Q: A leucine with small alanines around it lies in the middle of a helical face on this target, an XRE family transcriptional regulator from Sphingomonadales. How does a 90-residue minibinder meet that face?

Target: MTLLMVVEKHLRAKALSPSRFGRQVSGDPRFVFDLRRGREPRPATTARVLAYIAGAEAAIANARGANSDGDRI

Starting binder: MSREERRRRHYRAIRRYLATIRRLRRIVRENPNDPRALRRVLRILARVARRIAAGIGQTDSRRILRLYIELFLIASNVATEAARALRRLQ

Co-folded model of the target and the binder:
């Protein structure tokens, strides 16, 4: 299992561009492309990326539900 | 605190998270029409995912790092199941 597998799942599920995601999570639009080339980030970077994905998934799920004027937080 | 003691703590945490994620998966599969249960599963998974990310930042072992990443993926898959079930109820 690699960080790339988690990132690719996230990009696919949210229809995100790799460069936009890289900029948002690390400030580097090449981050995903570097992962695809086999770069292995340090554990601190991995932790930050996974924390971002965990928070973004929760926030995006809530935002997508807002189109229905659904539940309040 | 010794390196081995830290590793044992990580393994214990990983076992506990896996058991929790498996229980949450059962809840989703047994309660696909219960929006309160599904939302509770999502809240707990969000907390577990944050703790997994924190554990990754605290280990220097590549084996433990890989286990945490695998856990994150399993949790993410359960969250996907719960979210899909919740959407079908809308």
């Amino acid at each position: 299992m690699t960080l790339l597998m988690v990132v690719e799942k996230h990009l696919r599920a949210k229809a995100l561009s790799p460069s936009r995601f890289g900029r948002q999570v690390s400030g580097d639009p090449r981050f995903v492309f570097d992962l695809r080339r086999g770069r292995e980030p340090r554990p601190a970077t991995t932790a930050r990326v996974l924390a971002y994905i965990a928070g973004a998934e929760a926030a995006i799920a809530n935002a997508r539900g807002a189109n229905s004027d659904g539940d309040r937080i | 605190m010794s390196r081995e003691e830290r590793r044992r703590r990580h393994y214990r945490a990983i076992r506990r998270y896996l058991a929790t994620i498996r229980r949450l998966r059962r809840i989703v599969r047994e309660n696909p029409n219960d929006p309160r249960a599904l939302r509770r599963v999502l809240r707990i998974l969000a907390r577990v995912a944050r703790r997994i990310a924190a554990g990754i930042g605290q280990t220097d072992s590549r084996r433990i790092l890989r286990l945490y990443i695998e856990l994150f993926l399993i949790a993410s898959n359960v969250a996907t199941e719960a979210a899909r079930a919740l959407r079908r109820l809308q």

A: Every structure and effect on binding here is a computational judgement of a predicted interface, not a measurement. The leucine is target Leu50, covered by Ala53 and Ile56 from the binder's second helix and Phe72 from its third. Binder Ser76 and Thr80 hydrogen-bond to target Lys9. Each variant carries substitutions in the template, meaning the best binder so far.

Q: What does Ile69→Trp/Ser76→Glu do?

A: The modelled interface deteriorates sharply. In the template's third helix, Ile69 rests against target Thr2 and Thr46, while Ser76 bonds to target Lys9. The variant cannot be placed reliably. Tryptophan may be too bulky, but either substitution could be responsible.

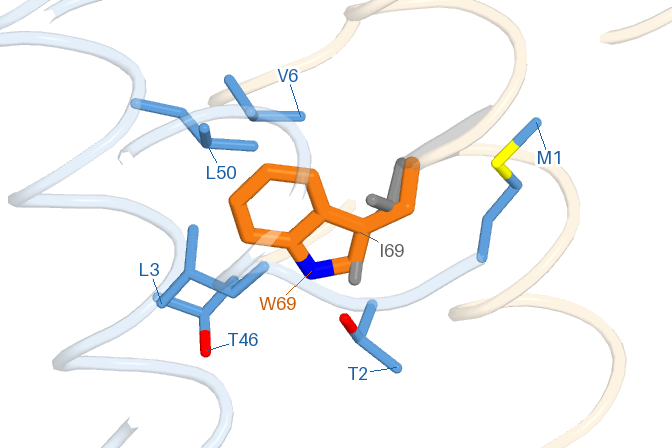
Ile69→Trp overlaid on the template's pose, with the old side chain gray, the new one orange and target residues, including Thr2 and Thr46, blue. Here and below, any dashes link polar atoms that lie close in one sampled model; the text goes by what most predictions agree on, which may be fewer bonds.

Q: And Gly57→Leu/Ser76→Glu?

A: This is predicted to be severely damaging, again with no dependable pose. Gly57 in the second helix grazes target Ala47, where leucine may not fit. Both variants share Glu76, which makes it suspect despite the nearby target lysine, but it never appears alone.

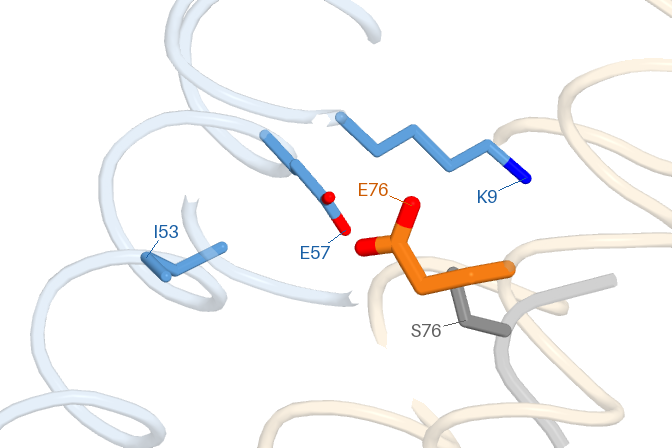
Ser76→Glu beside target Lys9, Ile53 and Glu57.

Q: What about Glu70→Lys/Ala79→Ser?

A: The modelled interface improves, and this becomes the template. On the third helix, Lys70 gives up glutamate's contact with target Met1, Ser79 begins to brush target Glu57, and Leu73 gains packing against target Met5. The helix may settle better, though neither substitution can take sole credit.

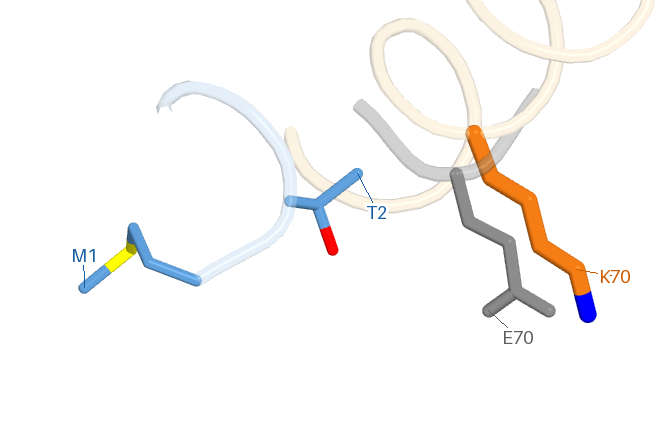
Glu70→Lys near target Met1 and Thr2.

Q: How does Arg40→Gln/Arg50→Asp fare?

A: It is predicted to be damaging. These second-helix positions lose light contacts, 40 with target Asp71 and 50 with target Ala58, although binder Arg62 gains a salt bridge to target Glu40. Losing positive charge near an acidic stretch of the target may contribute.

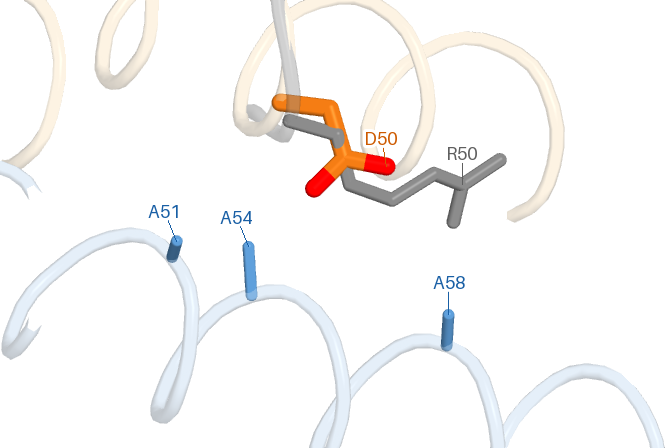
Arg50→Asp opposite target Ala51, Ala54 and Ala58.

Q: And Arg50→Pro/Asn77→Asp?

A: The modelled interface deteriorates. Both positions previously touch the target only lightly. Now Pro50 packs against target Ala54 and third-helix Asp77 forms a salt bridge with target Lys9, but the pose shifts. Proline tends to distort helices, which could outweigh the added contacts.

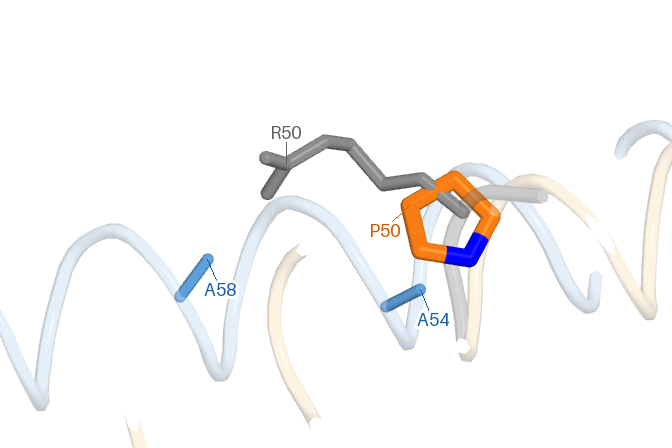
Arg50→Pro opposite target Ala54 and Ala58.

Q: What comes of Arg40→Lys/Ala46→Ser?

A: The pair is predicted to be tolerated, and the template stays. Position 40 trades a glancing contact with target Asp71 for packing against target Arg72. Ser46 sits more loosely on target Ala58 than alanine does, and binder Leu73 loses target Met5. Gains and losses may cancel.

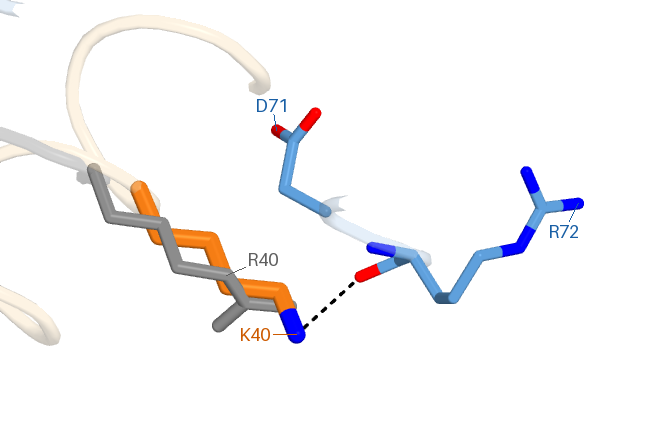
Arg40→Lys near target Asp71 and Arg72.

Q: And Arg40→Glu alone?

A: The modelled interface is essentially unchanged. The faint contact with target Asp71 disappears. Since even charge reversal is tolerated here, Asp50 is the likelier cause of the earlier Arg40→Gln/Arg50→Asp loss.

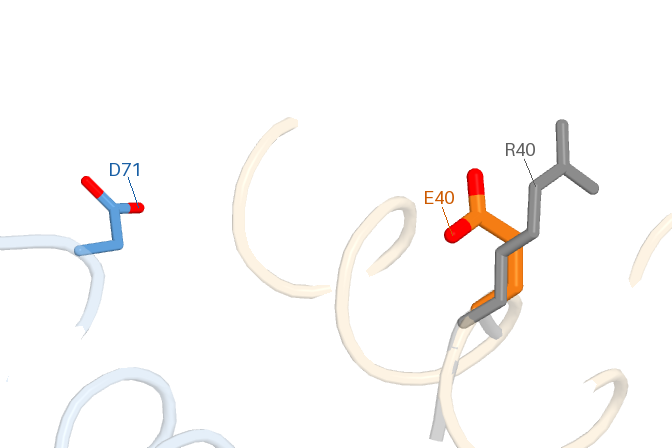
Arg40→Glu near target Asp71.

Q: What happens with Arg47→Gln/Asn77→Ala?

A: The modelled interface deteriorates greatly. Gln47 on the second helix loses arginine's light contacts with target Asp71 and Arg72, while Ala77 skims target Lys9 just as asparagine does. Such small contact changes do not explain so large a drop.

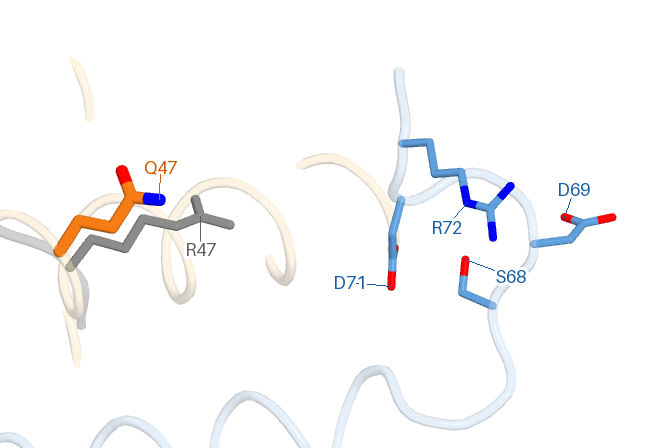
Arg47→Gln near target Ser68, Asp69, Asp71 and Arg72.

Q: What about Phe72→Ile/Ala83→Ile?

A: It is predicted to be highly damaging. In the template, Phe72 nestles among target Val6, Leu50, Ile53 and Ala54, and the backbone of Ala83, further along the helix, hydrogen-bonds to target Arg64. No reliable arrangement emerges for the variant. Isoleucine probably cannot span the ring's hydrophobic patch, though Ile83 may also contribute.

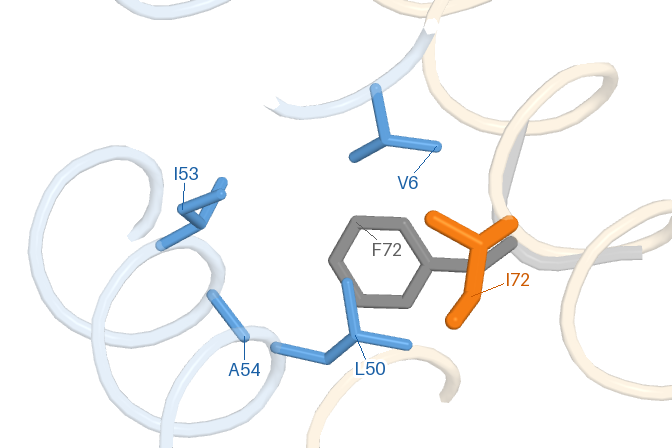
Phe72→Ile overlaid on the template's pose, among target Val6, Leu50, Ile53 and Ala54.

Q: And Ala49→Leu?

A: This substitution is predicted to be advantageous and joins the template. From the second helix, alanine scarcely reaches target Ala54, whereas leucine packs against both that residue and target Glu57. The longer nonpolar side chain appears to fill spare room beside the core.

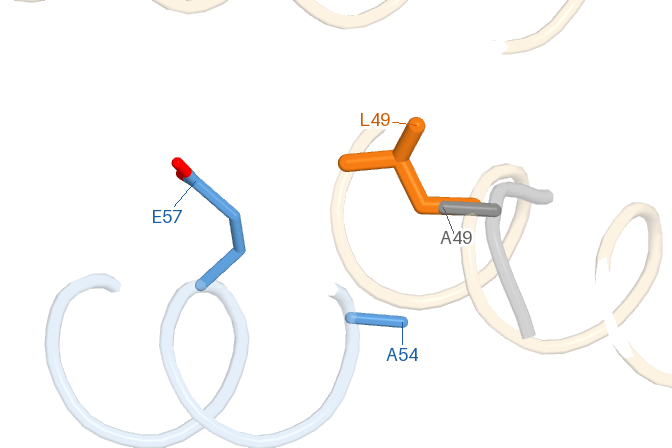
Ala49→Leu beside target Ala54 and Glu57.

Q: How does Arg40→Lys/Ile44→Met compare?

A: The modelled interface holds level. In this template Arg40 forms a salt bridge with target Asp71, and Ile44, one turn along, grazes target Ile73. Neither replacement keeps a stable contact, suggesting that these interactions are dispensable.

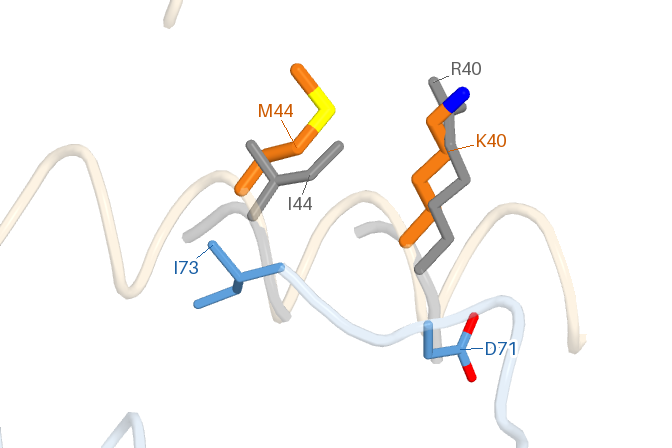
Arg40→Lys/Ile44→Met near target Asp71 and Ile73.

Q: And Ile44→Leu/Ala54→Ser?

A: Together they are predicted to be tolerated, and the template is unchanged. Leu44 loses the slight touch on target Ile73, and binder position 54 makes no lasting contact as either residue. Both seem peripheral.

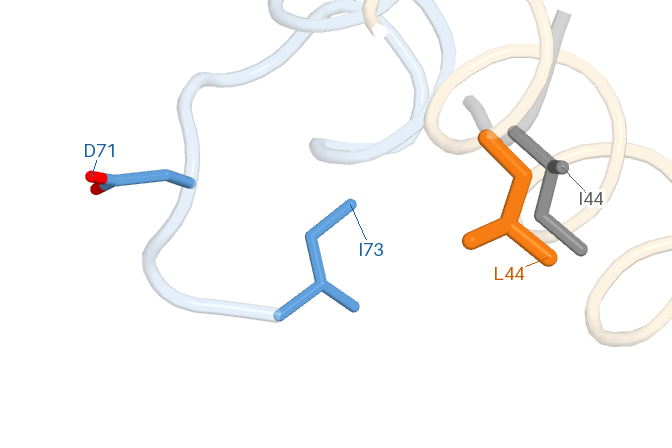
Ile44→Leu near target Asp71 and Ile73.

Q: What does Ala37→Leu/Ile56→Ala do?

A: The modelled interface improves, and both are carried forward. Position 37 in the second helix has no stable target contact before or after. Ile56 packs against target Thr46, Ala47 and Leu50, whereas alanine only brushes the latter two. Meanwhile, binder Arg62 gains packing against target Pro43, and binder Leu65 against target Thr46. The smaller side chain may let the third helix move closer, although an indirect effect of Leu37 remains possible.

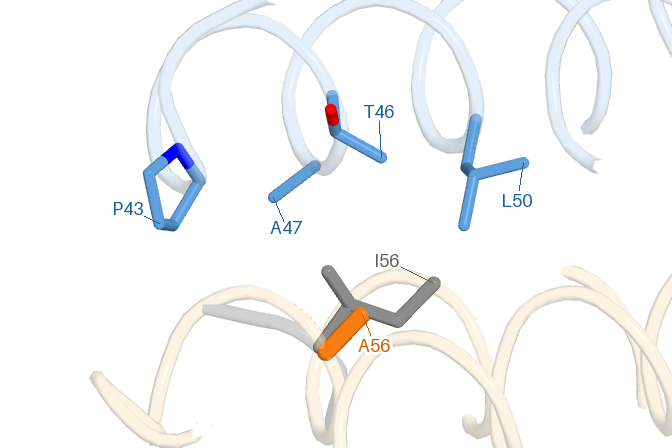
Ile56→Ala beside target Pro43, Thr46, Ala47 and Leu50.

Q: What about Ala53→Leu/Arg62→Glu?

A: The pair is predicted to be severely damaging, leaving the binder's placement uncertain. Template Ala53 lies against target Leu50 and Ala51. Arg62 forms a salt bridge with target Glu40 and a hydrogen bond to the backbone of target Pro41. Leucine could crowd the first site, and glutamate could be repelled at the second.

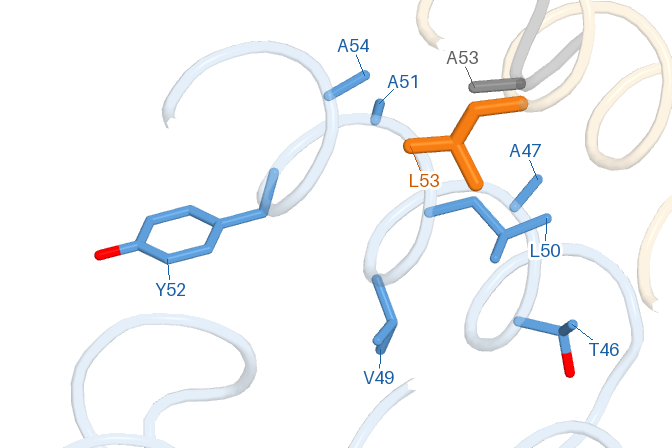
Ala53→Leu overlaid on the template's pose, with target residues including Leu50 and Ala51.

Q: And Thr59→Ile?

A: There is no appreciable change in the modelled interface. Either side chain only skims target Pro43 from the binder's loop, so added hydrophobicity seems to have little to work with.

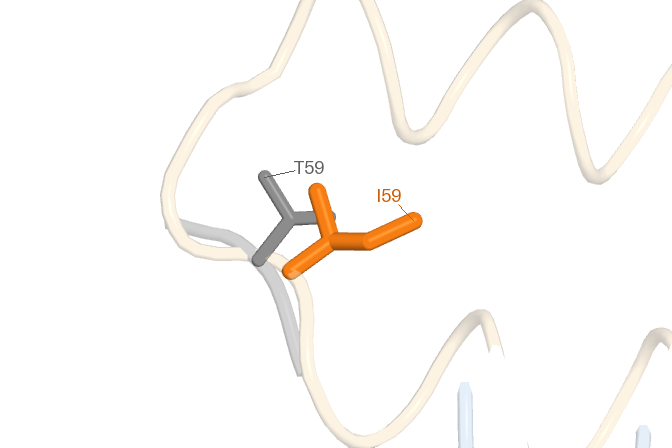
Thr59→Ile, with no target residue close enough to draw.

Q: How does Asp60→Met/Arg62→Gln fare?

A: It is predicted to be tolerated, but is not kept. Loop position 60 still grazes target Pro43. Gln62 loses arginine's salt bridge and hydrogen bond, while binder Arg43 and Arg47 gain contacts with target Ser68 and Asp71 respectively, perhaps compensating. Simply losing Arg62 therefore seems insufficient to explain the Ala53→Leu/Arg62→Glu result.

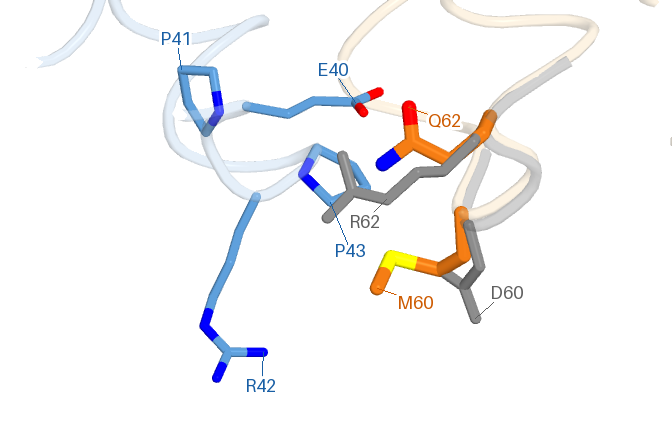
Asp60→Met/Arg62→Gln beside target Glu40, Pro41, Arg42 and Pro43.

Q: What about Leu86→Phe?

A: The modelled interface stays about the same. Near the end of the third helix, both residues make only marginal contact with target Arg64, so the ring appears to add little.

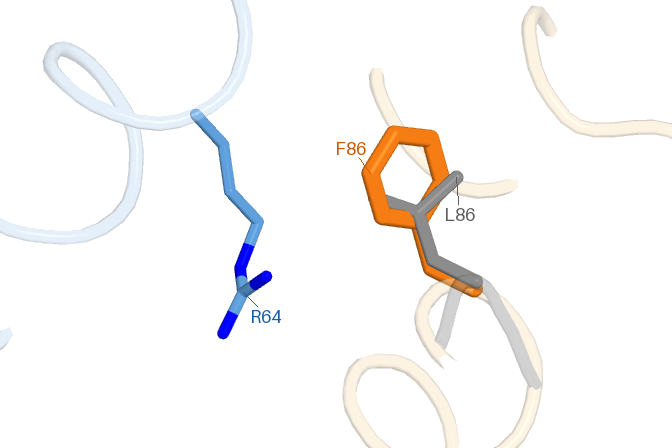
Leu86→Phe near target Arg64.

Q: And Arg43→Tyr/Leu49→Trp?

A: The modelled interface deteriorates steeply. Tyr43 exchanges a salt bridge with target Asp71 for faint contacts with target Ala61, Asn62 and Ala66. Trp49 keeps leucine's contact with target Glu57 and adds target Ala54, but binder Arg62 stops packing against target Glu40. The lost charge pair, a ring wedging the helices apart, or both could be responsible.

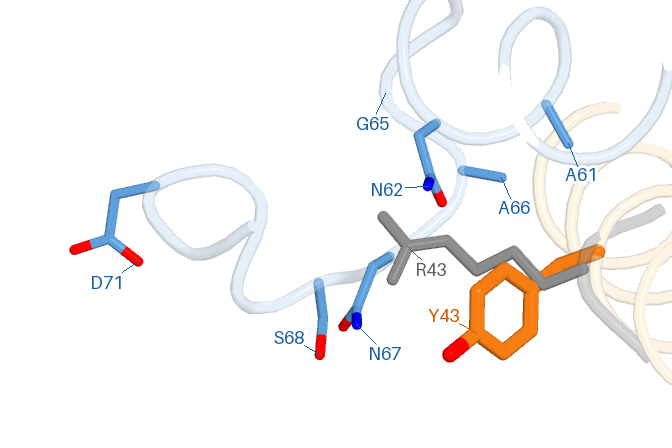
Arg43→Tyr with target residues including Ala61, Asn62, Ala66 and Asp71.

Q: Which design is best overall?

A: The template carrying Ala37→Leu/Ala49→Leu/Ile56→Ala/Glu70→Lys/Ala79→Ser. Its interface is confidently predicted and greatly improved over the starting model.

Final binder: MSREERRRRHYRAIRRYLATIRRLRRIVRENPNDPRLLRRVLRILARVLRRIAAGAGQTDSRRILRLYIKLFLIASNVSTEAARALRRLQ

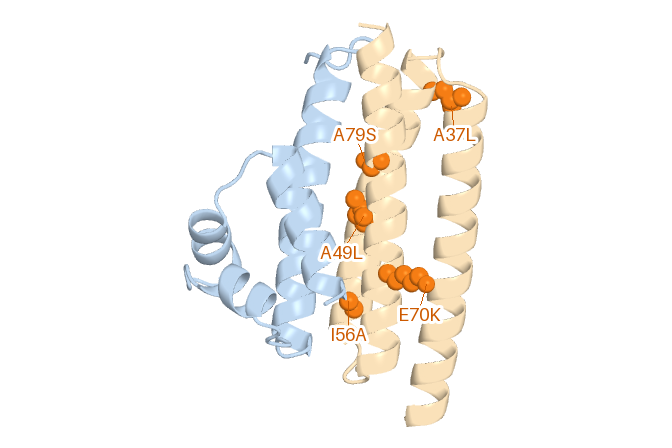
The final complex, with the target pale blue, the binder pale orange and side chains that differ from the start as orange spheres.

Q: What does this target want from a binder?

A: The predictions favor a closely fitted hydrophobic core. Binder Phe72 spans the patch around target Val6 and Leu50, with aliphatic Leu65, Ile69 and Leu73 alongside. On the second helix, they favor leucine at 49, the only gain traced to a single substitution, and alanines at 53 and 56, where the evidence comes from paired changes.

Polar residues line the edges. Binder Ser76 and Thr80 meet target Lys9, Arg43 pairs with target Asp71, and Arg62 and Arg66 pair with target Glu40, though glutamine can be tolerated at 62. Binder positions 40, 44, 59 and 86 appear permissive.

The predictions disfavor variants that add bulk at binder 53, 57 or 69, put tryptophan at 49, remove the ring at 72, or replace Arg43, Arg47, Arg50 or Asn77. The same holds for glutamate at 62 or 76. Each of these warnings rests on paired substitutions, so the individual causes remain inferences.